The surface this binder covers is mostly β-strand: a spread of nonpolar and aromatic side chains, broken by a few polar groups and edged with charged loops. It belongs to our target, a bacterial DUF1579 domain-containing protein.

Here is the target: MTGDVMGKPVVYDMLAGPTLAGAFTEIHMIDAKQPPEYEARVFIGYDDESDSIIAHWMDSFGARYSIPHGTGTLTADTIRFVVPYADGPFRDTLIYDEKGGAWQFVIEASQGDGSWKHFARYSVQPTDGRR

And here is the starting binder: GRRRRKIAALRYALLSLRLAYAANNPGGDPDAPLSEEQRREIVRVLRYASEGLEDEEVERIIELAEAGTLSFNEAMDRFAAWIRSQ

Folding the sequences together gives this model.
Amino acid sequence: MTGDVMGKPVVYDMLAGPTLAGAFTEIHMIDAKQPPEYEARVFIGYDDESDSIIAHWMDSFGARYSIPHGTGTLTADTIRFVVPYADGPFRDTLIYDEKGGAWQFVIEASQGDGSWKHFARYSVQPTDGRR
Amino acid sequence: GRRRRKIAALRYALLSLRLAYAANNPGGDPDAPLSEEQRREIVRVLRYASEGLEDEEVERIIELAEAGTLSFNEAMDRFAAWIRSQ
């Protein structure tokens, strides 16, 4: 998984899979540098009763940023949620590209006027060299 | 309705399985036979998402994936086609 955080290049190791009896998808990201400068575990689920994406983001920025949880929506190829942090909401968008079997992760910070500013983008390519 | 929300749960399941495959199999061949572990993962996700839906074709796709007769792409394409037909 490669991309940037605020324009600075990053490379993360990533695993993803079902957890908690299939109720959630867990994403585990860890910076490939030694020592790692970032690590996250993100749990995403769909709640059919509320018709909502629900996400919990825990990372090395600290426990205070593990709350509140994110809520959002699902479209055919997109999972999107907003984490309404006290010092400004963040929007996370996971976009599937069917053509390449690839994913883009887009993270944006609210600017308070209804607009969103780039924070991070990651690319996940399953087909690099061996499809 | 209830059926519509179960279809949405299955659409999420499809995306979840595609994400897991992409993350865990860099350089992998999605047209190759699935491992036993991959089959169990697919079945677990689909059974969770489809609970209470009672649809013959969804159950057929789950059974084919469990039996190891489909590649990842074949399983996901059948599932996506079912979703589009709803």

The binder lays its first helix across those strands, with help from a loop and its second helix. Every structure and every shift in binding that follows comes from computation, with nothing measured at the bench. Each round alters the template, meaning the best design so far. Substitutions are always in the binder, and I'll flag target residues as such.

We begin in the first helix with A8I and R11F. A8 rests on target Y46, and R11 on target L74 and A76. Computed binding goes down. The new side chains keep the same partners, while binder K6 loses its salt bridge to target D48. The added bulk may shift the helix, though we can't say which substitution is responsible.

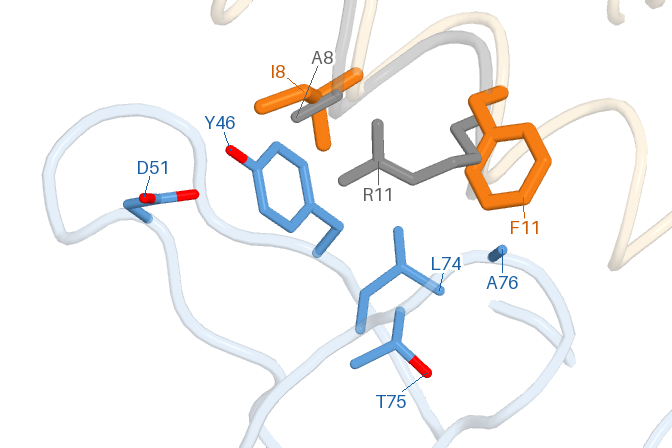
A8I and R11F near target Y46, L74 and A76, with old side chains gray, new ones orange and target residues blue. The close-ups each come from a single predicted structure, whose polar contacts are dashed; some don't hold up in repeat predictions, and the text doesn't count them.

Round two pairs Y12A with N24Q. Y12 hydrogen-bonds to target T25 and the backbone of I44, with its ring among target G45, Y46, I53, L74 and I79. N24 touches target L15 and bonds to the backbone of target A16. This is a far poorer predicted binder, and it can't be placed on the target with confidence. Losing so well connected a tyrosine is the likelier cause, although both residues changed.

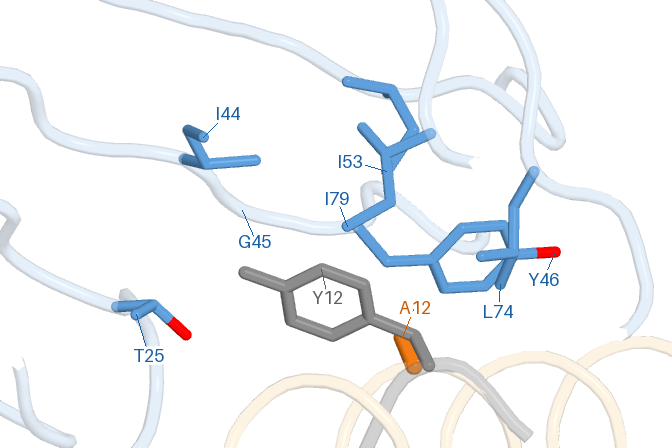
Y12A beside target T25, I44, Y46 and I53.

Next come L15Y and N24D. Binder L15 nestles against target D77, I79, Y96 and W103, and N24 holds its backbone hydrogen bond. The pair is predicted to impair binding severely. The tyrosine trades target Y96 for T78, binder R18 loses its bond to Y96, and the aspartate only grazes the target. Crowding at 15 and the loss of a hydrogen-bonding amide at 24 could both contribute.

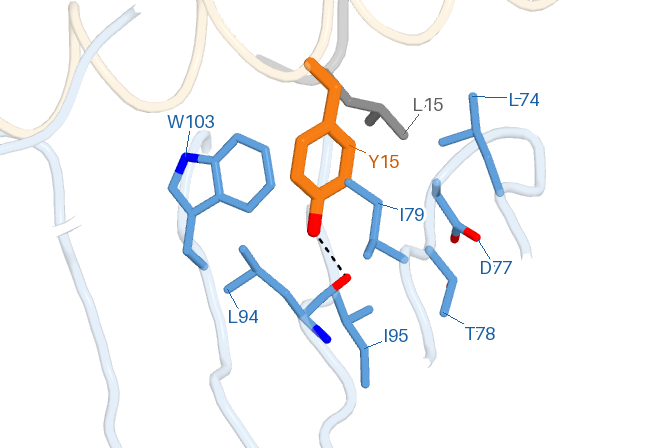
L15Y among target D77, T78, I79 and W103.

Round four, R5G, removes a side chain that leans on target D48. Computed binding stays about the same. Glycine hardly reaches the target, so the arginine apparently adds little, even beside an acid.

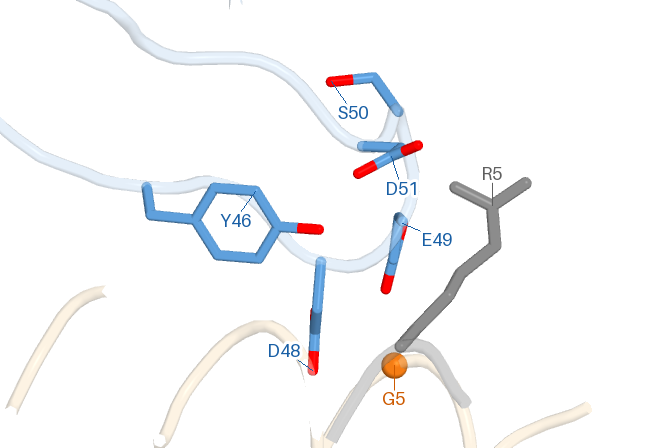
R5G near target Y46 and D48.

Now take R5N, L15M and Y48W together. R5 touches target D48, L15 fills the hollow by target I79 and W103, and Y48, in the second helix, covers target G22 and A23. The trio is predicted to improve binding, and becomes the template. Asparagine bonds to the backbone of target D48 and touches D51. Methionine picks up target L74 and T78 while leaving Y96, and tryptophan extends to target A21. The new bond and the broader ring are plausible gains, but the credit is shared.

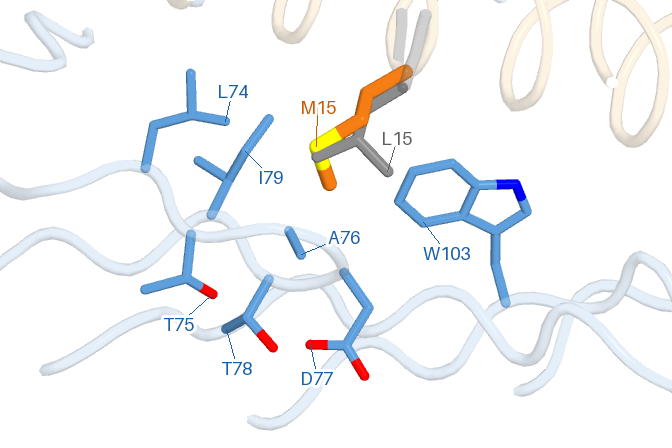
L15M with target L74, D77, T78, I79 and W103.

Round six is S16I, at a serine that hydrogen-bonds to target T25. Computed binding goes down sharply. Isoleucine touches target T25 and I79 but has no hydroxyl to offer, and binder Y12 also loses both its bonds to T25. A branched, greasy side chain seems to break up a small polar network.

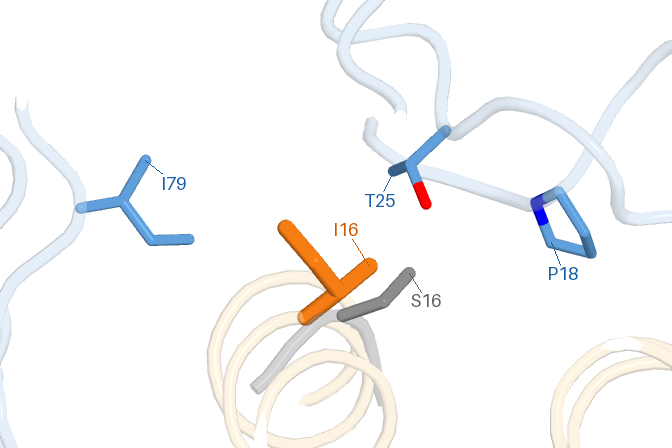
S16I beside target T25 and I79.

Then we have N5R with A9M. N5 has its bond to the target D48 backbone, and A9 sits on target Y46. Expected affinity is essentially unchanged. Methionine reaches both Y46 and D48 on the target, but the bond from position 5 goes, as does the salt bridge from binder K6. A gain and a loss may be cancelling.

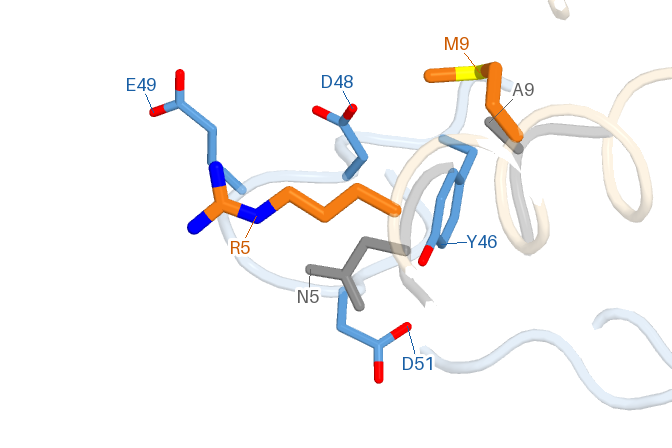
N5R and A9M near target Y46 and D48.

Round eight combines A8I, at the contact with target Y46, and N24V, at the bond to target A16. The result is a poorer predicted binder. It adopts a different pose, with isoleucine on target L74 and valine making no lasting contact. Either extra bulk at 8 or the missing bond at 24 might unseat the helix.

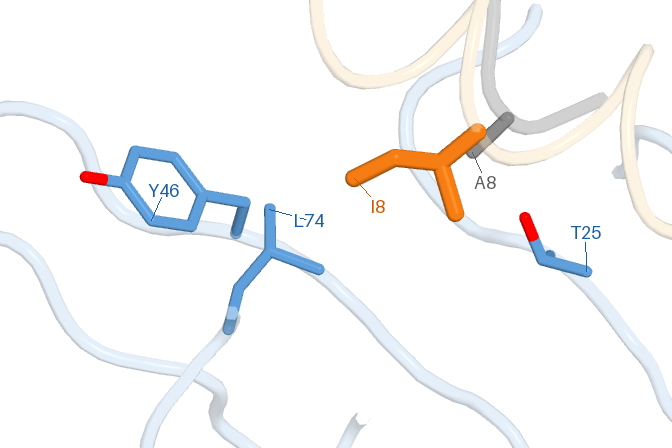
A8I near target Y46 and L74, with the old binder laid onto the new pose.

In round nine we make Y12V and M15L. Y12 bonds to target T25 and I44, while M15 spans target L74 to W103 across their shared hollow. These substitutions are expected to reduce affinity greatly. Leucine resumes its original contacts. Valine touches target Y46, I53 and L74 but makes none of the tyrosine's hydrogen bonds, so suspicion falls mainly on position 12.

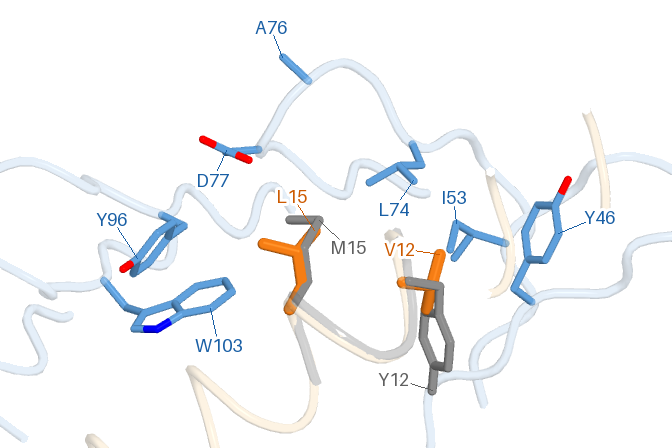
Y12V and M15L with target Y46, I53, Y96 and W103.

What about M15V alone? The methionine touches target L74, D77, T78, I79 and W103. Computed binding drops. Valine keeps D77, I79 and W103 but loses the other two, and is probably too short to fill the space.

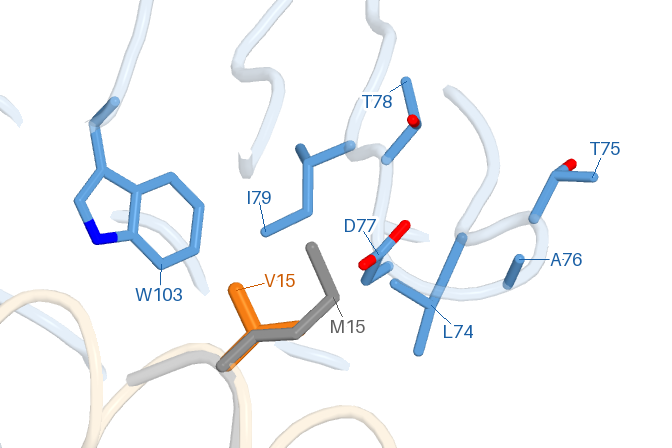
M15V among target L74, D77, I79 and W103.

Round eleven brings M15F, R18Y and A22V. M15 occupies that same hollow, R18 hydrogen-bonds to target Y96, and A22 only skims the region around target V124. The combination is predicted to impair binding. Phenylalanine reaches target L94, tyrosine lies against target Y96 and W103, and valine meets target W103 and V124 through P126. All that packing doesn't explain the decline, though the lost bond to Y96 may matter.

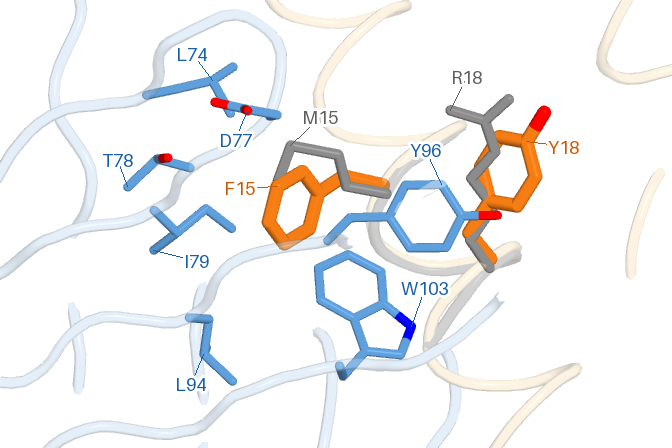
M15F and R18Y with target I79, L94, Y96 and W103.

Next, Y12V is paired with N24R, changing the residues that bond to target T25 and I44 at one end and A16 at the other. We get a much poorer predicted binder. Arginine preserves the bond to A16, whereas valine retains only contact with target Y46 and L74. Again, the missing tyrosine looks like the main cost.

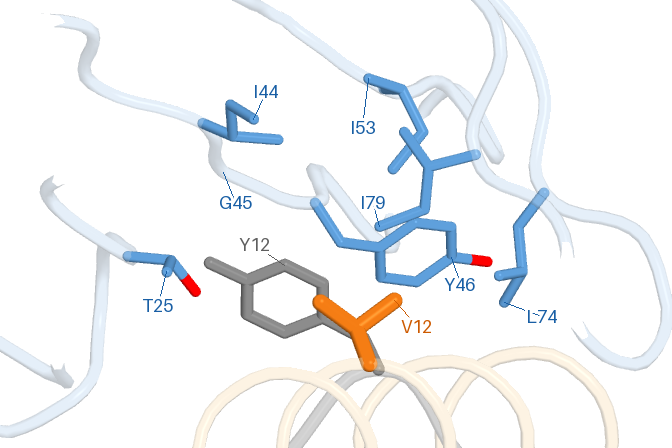
Y12V near target T25, I44, Y46 and L74.

Round thirteen joins M15L to A20G. M15 lies against target I79, W103 and their neighbours, while A20 just brushes target A16, G17 and P18. Computed binding goes up, and we carry both forward. Leucine regains target Y96. Glycine itself hardly touches anything, but binder L17 now meets target P18 and binder V45 meets target G22. Removing a methyl group may let the helices settle closer, although the two substitutions can't be separated.

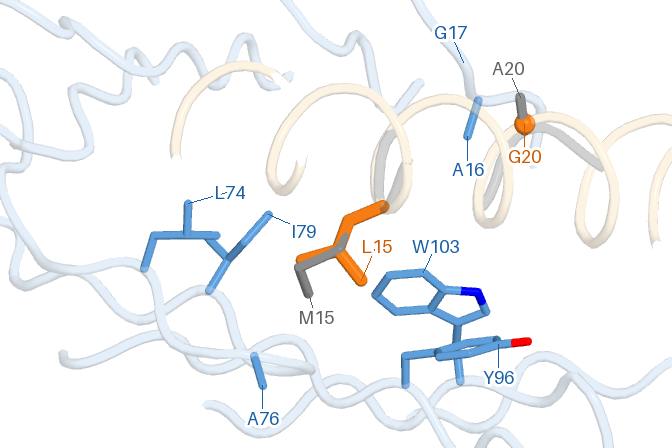
M15L and A20G with target A16, G17, Y96 and W103.

Now consider A8P, at the alanine resting on target Y46. Predicted binding holds about level. Proline keeps that contact, and binder N5 loses its hold on target D48 while small contacts appear elsewhere. Proline usually strains a helix, but this compact ring seems to be accommodated here.

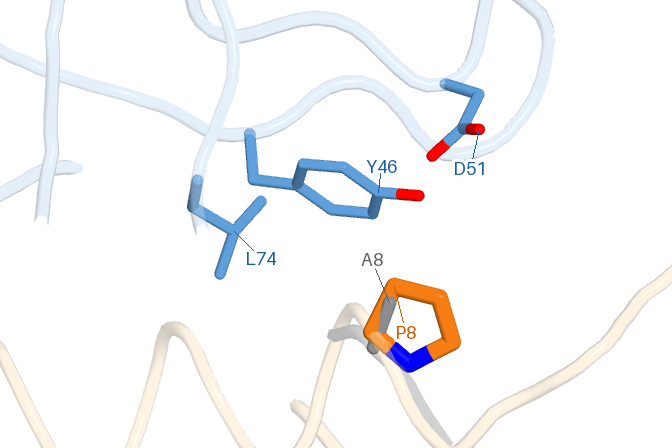
A8P beside target Y46.

Round fifteen makes A9M by itself, at the other alanine on target Y46. It is expected to enhance affinity and enters the template. Methionine covers both Y46 and D48 on the target, so a long, flexible side chain probably uses surface that alanine leaves open. That fits the idea that N5R masked a gain in round seven, though the template has changed since.

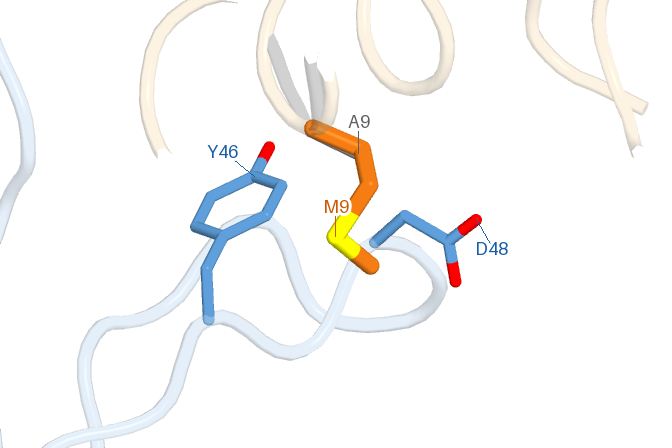
A9M with target Y46 and D48.

We turn to R11Q and A23V. In this template R11 touches target A76, and binder A23 touches target M14 and A16. This is a better predicted binder, and it takes over as the template. Glutamine bonds to the backbone of target A76 and touches L74, while valine adds target L15 and V124. A well-placed amide and a fuller nonpolar patch could each be helping.

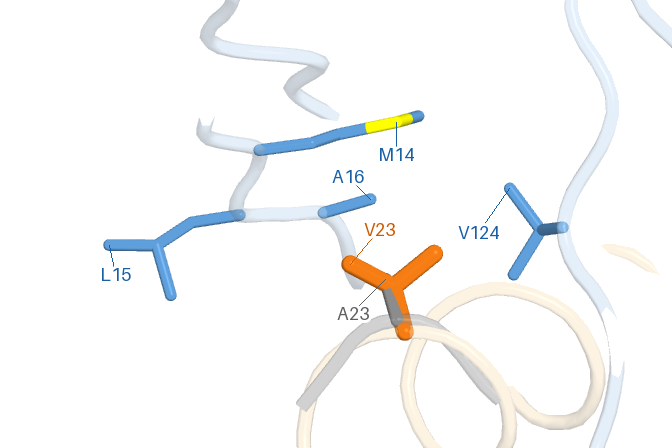
A23V among target M14, L15, A16 and V124.

Round seventeen tries A8I with N24W, again altering the contact with target Y46 and the bond to target A16. Computed binding falls steeply. Isoleucine stays on Y46, tryptophan finds no stable partner, and binder Y12 slips off target I44 and I53. The lost bond and the added bulk are both plausible causes.

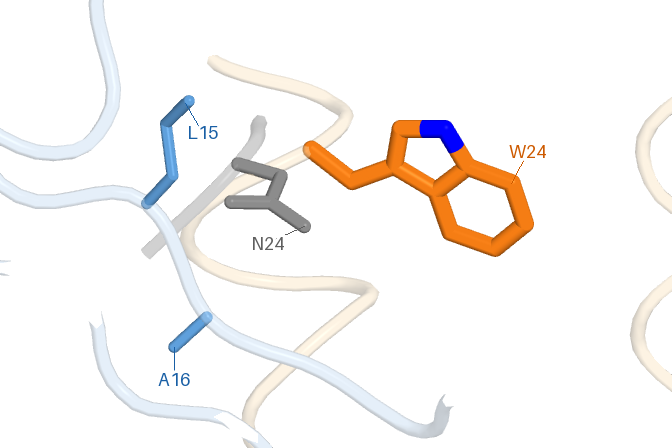
N24W near target L15 and A16.

The best design overall is therefore the one from round sixteen, carrying R5N, A9M, R11Q, A20G, A23V and Y48W. It is a far better predicted binder than the start, and its interface is modelled with confidence.

Its sequence is: GRRRNKIAMLQYALLSLRLGYAVNNPGGDPDAPLSEEQRREIVRVLRWASEGLEDEEVERIIELAEAGTLSFNEAMDRFAAWIRSQ

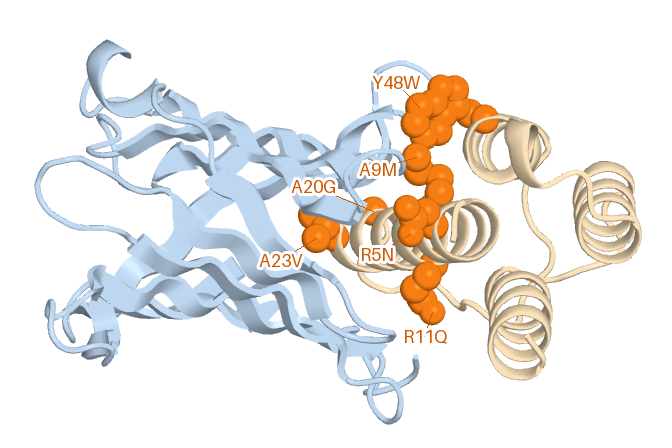
The whole final complex, with the target pale blue, the binder pale orange and side chains that differ from the start as orange spheres.

So what does this target want? The predictions favor a helix centred on Y12 and S16, with the tyrosine ring against target Y46 and I53 and both residues hydrogen-bonding to target T25. Position 15 suits a medium-sized nonpolar side chain, leucine or methionine, against target I79 and W103. Around that core, they favor methionine at 9 and amides at 5, 11 and 24 that reach the target's backbone. Glycine at 20, valine at 23 and tryptophan at 48 also belong to the favored design, though, like those amides, they were never isolated as the source of a gain.

The predictions argue against shrinking Y12, putting isoleucine at 16 or shortening position 15 to valine. Designs with an aromatic ring at 15, isoleucine at 8 or any of the replacements tried for N24 also fared worse, always alongside other changes. On this surface, the computed advantage lies in preserving the central hydrogen bonds and adding packing at the edges.